The target was a conjugal transfer protein from Gammaproteobacteria, possibly a single domain of it. Its site combined helical residues, a strand and neighbouring loops, and mixed hydrophobic side chains with acidic ones. The binder was a 118-residue nanobody, numbered sequentially along its chain. All structures and binding effects described here were computed, and none was measured.

Target sequence: MKKSLLFALMVGMLPLTANAASEDECSIWLCLPTGFPSGCEGAKSAFKDRVKHLKSPLPGFIGCATQTNEHASEMTYQEGAAAKMPDGSYIDGTRCNHYWDAPNDKWRWEPHGCIGTYYYIDTYEDGNLYGDRYYYQY

Starting nanobody: QVQLVEYGGGSVQAGGYLRLSCVASGSFGSIYRMGWYRQAPGKERELVASINFNGITYYADSVKGRFTISRDNAKNTVYLQMNSLKPEDTAVYYCAAKLPSSFRYDYWGQGTQVTVSS

In silico complex, binder last:
């Protein structure tokens, strides 16, 4: 399975689609930062489907926000890569890279000991972190 | 599905106080936000106060300093303490809840009447 760098490049295509996001897709905004609790199964499936089809991980917020309350919350997100470590922790801001170490005539993983590349999403409500950083892989 | 039932409405004199409660029941994992709306005769429904799952609260300007929203997660209940009531607060008060899975719509109670006499 290819780790899709194209996922990070899909931002420029969103203005060209006029299709309204489904309720399950819009619910990713509230479900993902809370870890997809019970009742969020549809949103989790929609999220996985978007990632699998190389769409942005969340739909456009404005098209979803027709029924927010009057203080007009504005939601945004940031994404990045993380290297997963064997103890279950993440080193954020980097991929888990595999490279040839010519002086030692062997392949290495950088950061040392990493086991895979993951991606994360931070979600913000009016500039404040909403919920928790969400880590995922395809 | 979630059902919401309001309690605590009634009639009081201006300057008095009431405490509303809203009990949520049914099948749900979590609630993103609960709140209170009100609708006076001939007026549009307006948000009065809300509290989200992080405990962050919102108040309409017309009730700031007089009303306090709080919740009891063990009972799935939200409260509205209404102090220094004015005749202008007379309305039907509705409880509303937003689940994470229902981004575009809220669940609503049937409402409770609050009447504040001069």

At the start, the binder's CDR3 lay along the target's helical surface, with F103 among target W29, L30 and F61. Binder Y32 in CDR1 reached target L30, E125 and Y130, while CDR2 met target Y130 and H71. Each candidate was built on the running best and compared with it.

Scored F53R. Predicted verdict: a large loss. In CDR2, F53 had rested against target Y130, and with arginine the binder could not be placed reliably. A flexible, charged side chain probably made a poor substitute for a ring against that aromatic surface. The starting design remained the running best.

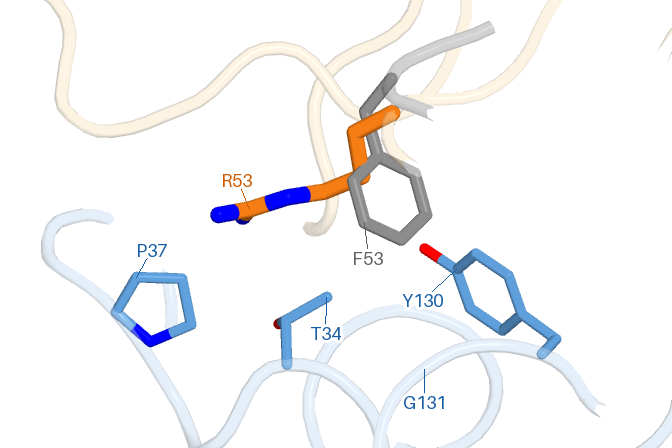
F53R near target T34, P37 and Y130, with the old side chain gray, the new one orange and target residues blue. Throughout, dashed lines are the polar contacts of just the one model drawn; the text counts only contacts that most of the models share.

The S50D/S101P edits boosted predicted affinity. In CDR2, S50 had lacked a steady partner, whereas D50 hydrogen-bonded to target H71, as binder R33 now did too. In CDR3, P101 kept the backbone hydrogen bond to target S27 and added contact with target G39, perhaps also stiffening the loop. Binder K98 left target L30, and F103 lost its backbone bond to target E23. This candidate could not apportion the gain between the edits, and both entered the running best.

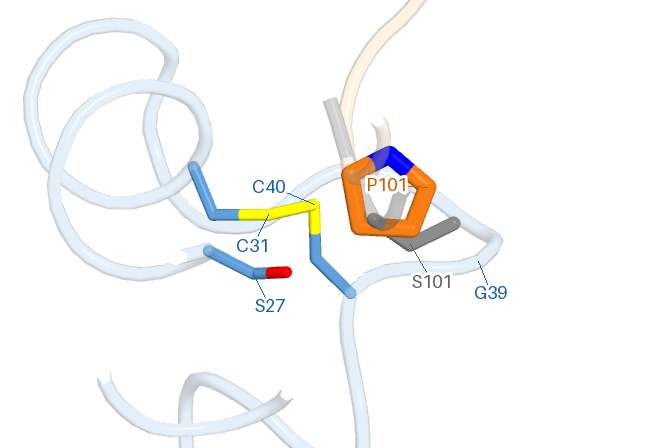
S101P beside target S27, C31, G39 and C40.

With N54I, the modelled complex seemed more tightly bound. This CDR2 position traded a hydrogen bond to the backbone of target L129 for packing against target N128. Binder F53 spread onto target E125 and L129, and P100 reached target T34, although N52 lost a bond to target E125. The closer packing apparently outweighed the lost polar contacts. I54 was carried forward.

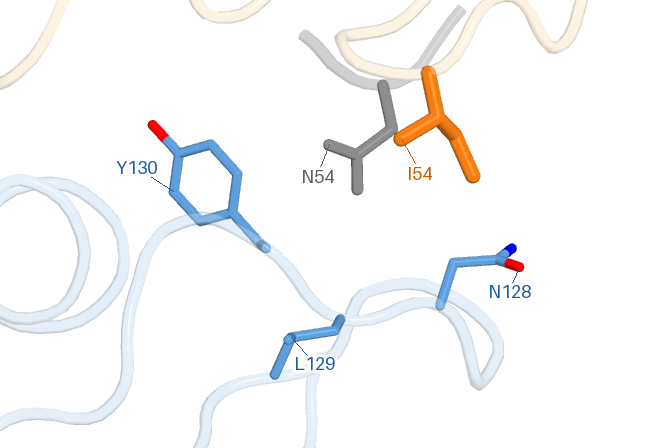
N54I beside target N128, L129 and Y130.

Scored Y32R/S102M. Predicted verdict: a large loss, with no dependable binding geometry. Y32 had lain against target L30, E125 and Y130 and hydrogen-bonded to target N69 and E125, while S102 in CDR3 only grazed target L30. Losing the well-connected tyrosine was a plausible cause, but methionine could have contributed. Neither edit was kept.

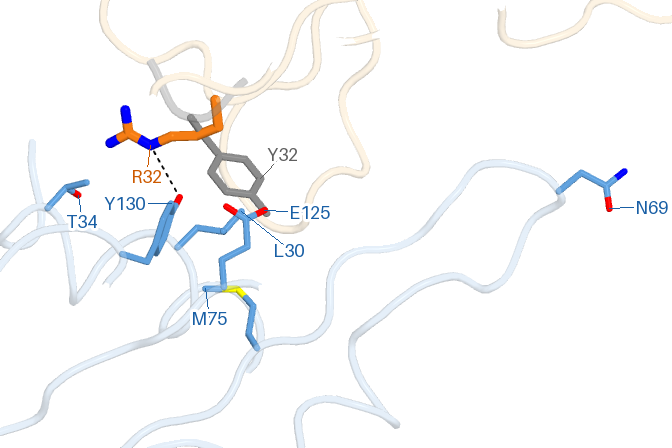
Y32R among target L30, N69, E125 and Y130.

The F53W/K98F edits severely compromised predicted affinity. W53 still met target L129 and Y130, and hydrogen-bonded to target E125 instead of lying against it. In CDR3, K98 had by now formed a hydrogen bond to target N69 and a salt bridge with target E70, and F98 exchanged both for contact with target L30. Binder P100 also left target T34. Either the lost charge pair or the bulkier rings could have been responsible, and both edits were dropped.

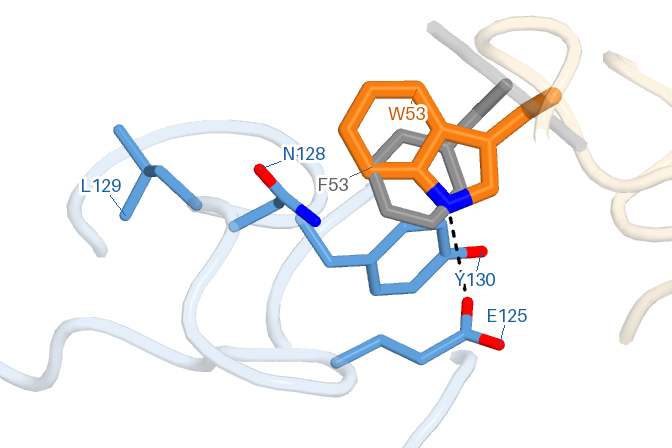
F53W beside target E125, L129 and Y130.

With Y32F/P101K, the modelled complex seemed far more loosely bound, and its arrangement was uncertain. Phenylalanine lacked the hydroxyl suited to Y32's bonds with target N69 and E125. Lysine put a long, charged chain where proline had fitted against target G39 and C40. The two effects could not be separated, and the running best stood.

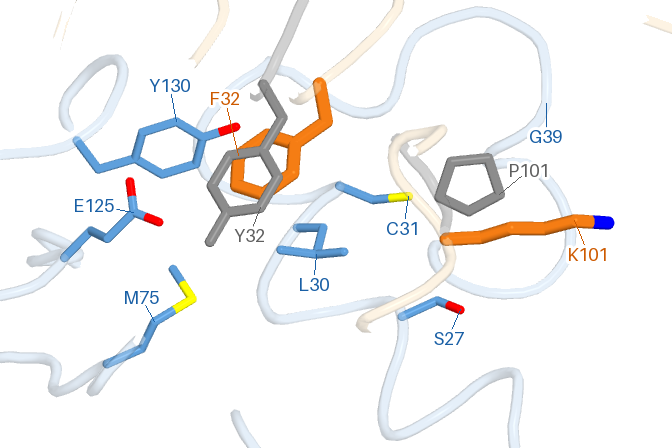
P101K and Y32F with target S27, L30, G39, E125 and Y130.

Scored S30A/R33T. Predicted verdict: a large loss, without a credible placement. Within CDR1, S30 had only brushed target T34, but R33 had touched target N69, hydrogen-bonded to target H71 and formed a salt bridge with target E125. Threonine offered neither the reach nor the charge, making it the likelier, though unproven, cause. The pair was discarded.

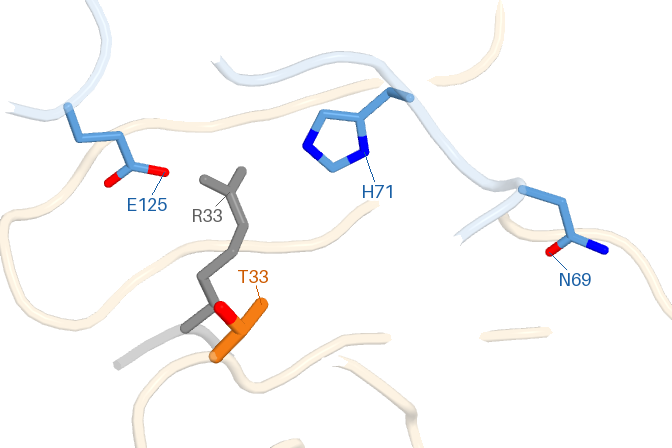
R33T near target N69, H71 and E125.

The P101I/F103L edits sharply reduced predicted affinity, leaving the binder's position unresolved. F103 had occupied a pocket lined by target W29, L30, F61, Q67, T68 and M75. Leucine was hydrophobic too, but may have filled it less well, while isoleucine removed proline's constraint on the same loop. Neither could be blamed alone, and neither was retained.

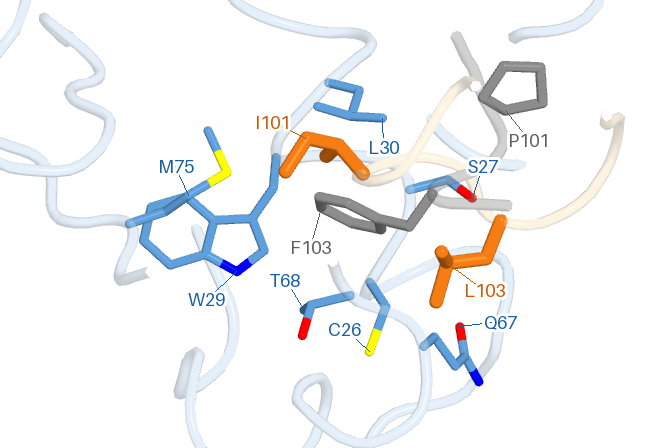
F103L and P101I laid onto the earlier design's pose, near target S27, W29, L30 and M75.

With K98G, the modelled complex seemed much more loosely bound and had no trustworthy geometry. Glycine removed the side chain that bonded to target N69 and paired with target E70, and may also have loosened CDR3. As a single edit, it supported a need for lysine beside this acidic loop. K98 stayed.

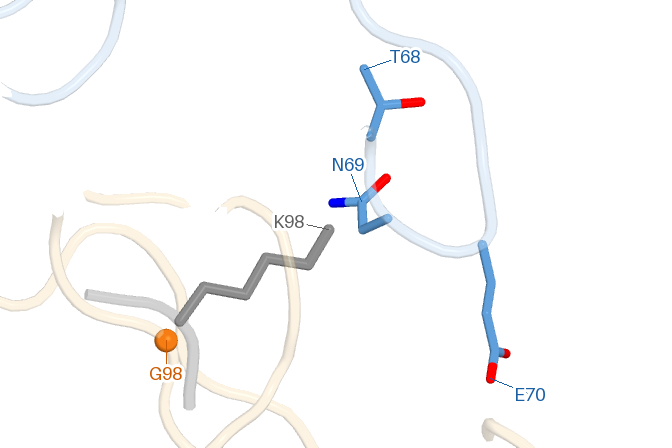
K98G near target T68, N69 and E70.

Scored F103H. Predicted verdict: a loss. Histidine kept contact with target L30 and F61 but shifted toward target C26 and C64, bonding to the C64 backbone and giving up target W29, Q67, T68 and M75. Binder P100 also left target C31, and Y105 left target E70. New hydrogen bonds evidently did not compensate, suggesting that the pocket preferred a full-sized nonpolar ring. F103 was retained.

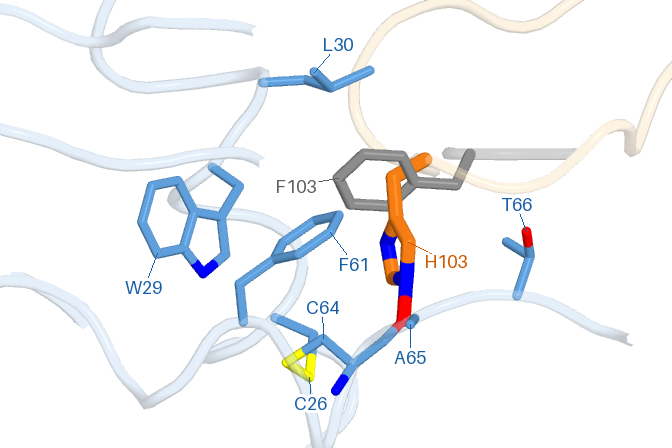
F103H among target C26, W29, L30, F61 and C64.

The K98I/P101N edits greatly weakened predicted affinity. I98 found no steady partner in place of target N69 and E70. N101 preserved the backbone bond to target S27 but lost proline's contacts with target G39 and C40. Binder R33 also lost its bond to target H71. The result fitted the other K98 replacements, although asparagine may have shared the cost. The running best was unchanged.

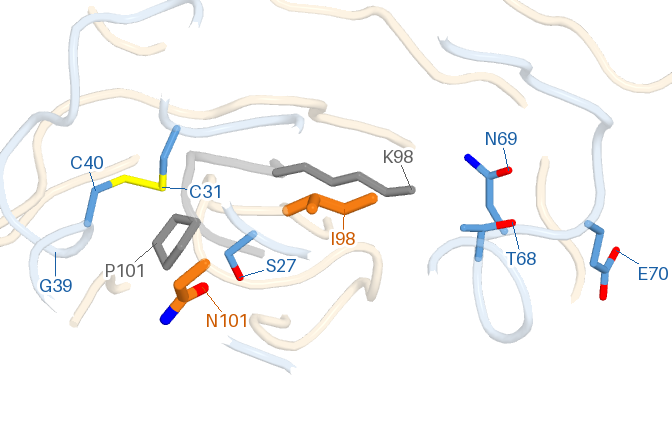
P101N and K98I with target S27, G39, C40, N69 and E70.

With D50S, the modelled complex seemed more loosely bound. Restoring serine relieved the like-charge approach of D50 to target E70 and made a hydrogen bond there, but sacrificed D50's bond and packing with target H71. Binder R33 switched its salt bridge from target E125 to E70. This reversal showed that aspartate helped in its own right, perhaps by holding H71 and orienting R33. D50 stayed.

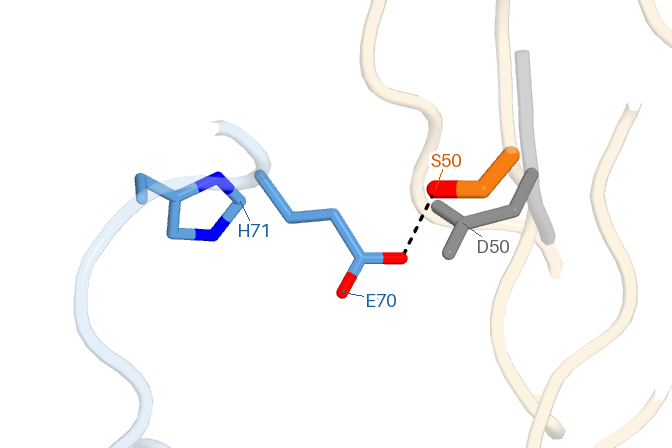
D50S beside target E70 and H71.

Scored P100Y. Predicted verdict: a large loss, with no settled binding mode. In CDR3, P100 had nestled against target L30, C31 and T34. Tyrosine was probably too bulky so close to the helix, and it also freed a constrained backbone. The edit was not kept.

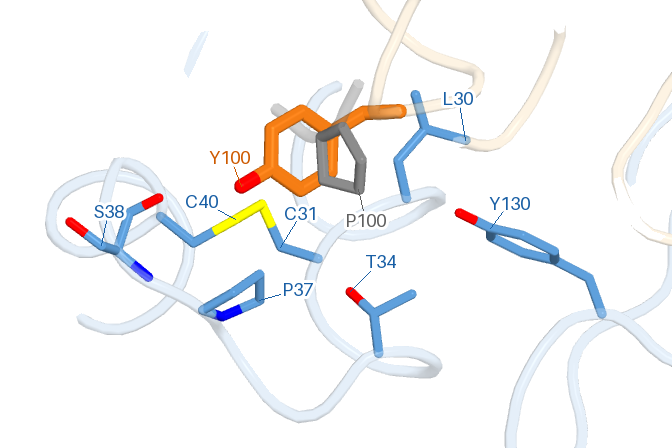
P100Y laid onto the earlier design's pose, near target L30, C31, T34 and P37.

The Y32Q edit badly compromised predicted affinity, and the binder could not be positioned with confidence. Glutamine could form hydrogen bonds but had no ring to lay against target L30 and Y130. Together with the earlier replacements, this suggested that the position needed both tyrosine's broad face and its hydroxyl. Y32 stayed.

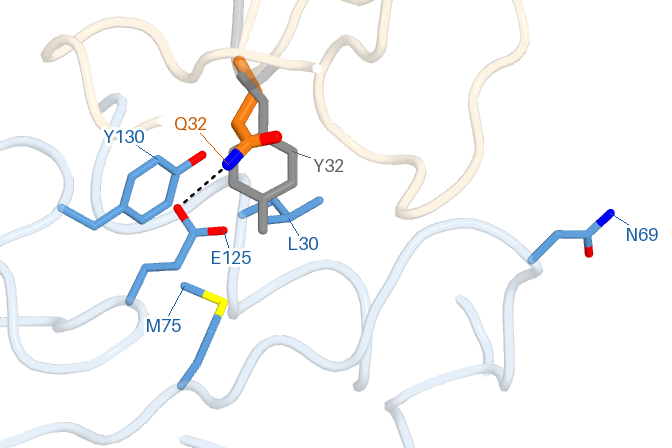
Y32Q among target L30, N69, E125 and Y130.

With I54Q/Y58R, the modelled complex seemed far more loosely bound, with no reliable arrangement. Both edits replaced CDR2 packing residues with flexible polar ones: I54 had touched target N128, and Y58 target H71. Either lost contact might have mattered, and the pair was set aside.

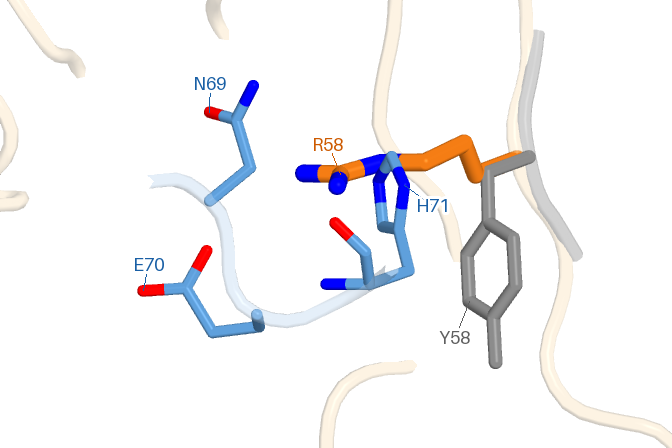
Y58R laid onto the earlier design's pose, near target N69, E70 and H71.

Scored Y32H/F53I. Predicted verdict: a large loss, with the interface left undefined. Histidine's shorter reach may not have spanned Y32's partners, and isoleucine lacked the flat ring that F53 had set against target E125, L129 and Y130. Both edits affected neighbours of Y130, so their contributions were inseparable. Neither was carried forward.

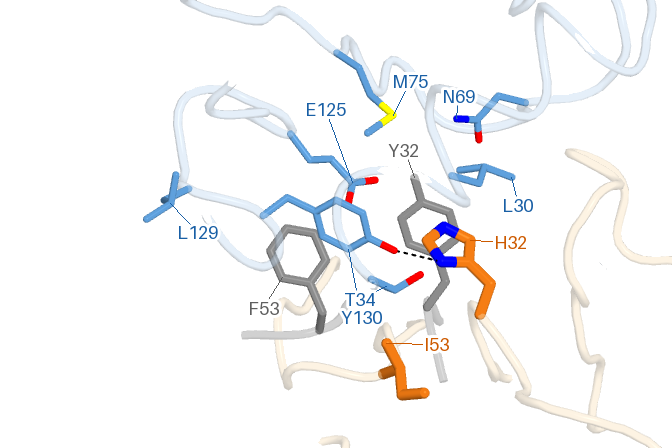
Y32H and F53I with target L30, N69, E125, L129 and Y130.

The S102D edit steeply lowered predicted affinity and left no convincing placement. S102 had made only a glancing contact with target L30, so the contacts did not explain this result. An added negative charge near an acidic target, or a changed CDR3 shape, remained conjecture. Serine was retained.

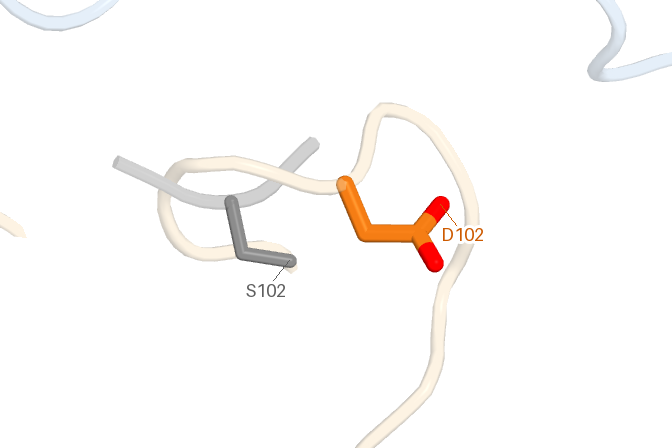
S102D, with no target residue close enough to be drawn.

The overall best carried S50D/N54I/S101P. It was predicted to bind far better than the starting design, with a confidently modelled interface.

Final nanobody: QVQLVEYGGGSVQAGGYLRLSCVASGSFGSIYRMGWYRQAPGKERELVADINFIGITYYADSVKGRFTISRDNAKNTVYLQMNSLKPEDTAVYYCAAKLPPSFRYDYWGQGTQVTVSS

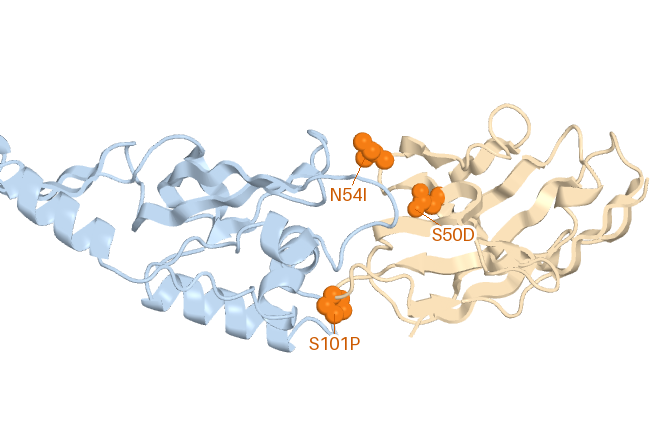
The whole final complex, with the target pale blue, the binder pale orange and side chains that differ from the start as orange spheres.

The predictions favored a binder with phenylalanine at 103 in the pocket around target W29, L30 and F61, tyrosine at 32 bridging target L30, N69, E125 and Y130, and phenylalanine at 53 against target L129 and Y130. They favored hydrophobic isoleucine at 54 beside target N128, compact proline at 100 against the helix, lysine at 98 for target N69 and E70, and aspartate at 50 for target H71. Binder R33, paired with target E125, along with Y58 and P101, also looked worth keeping, though these were changed only alongside other positions. The changes to avoid were a polar ring at 103, bulk at 100, an acid at 102, and removal of K98's charge or the aromatic faces at 32 and 53.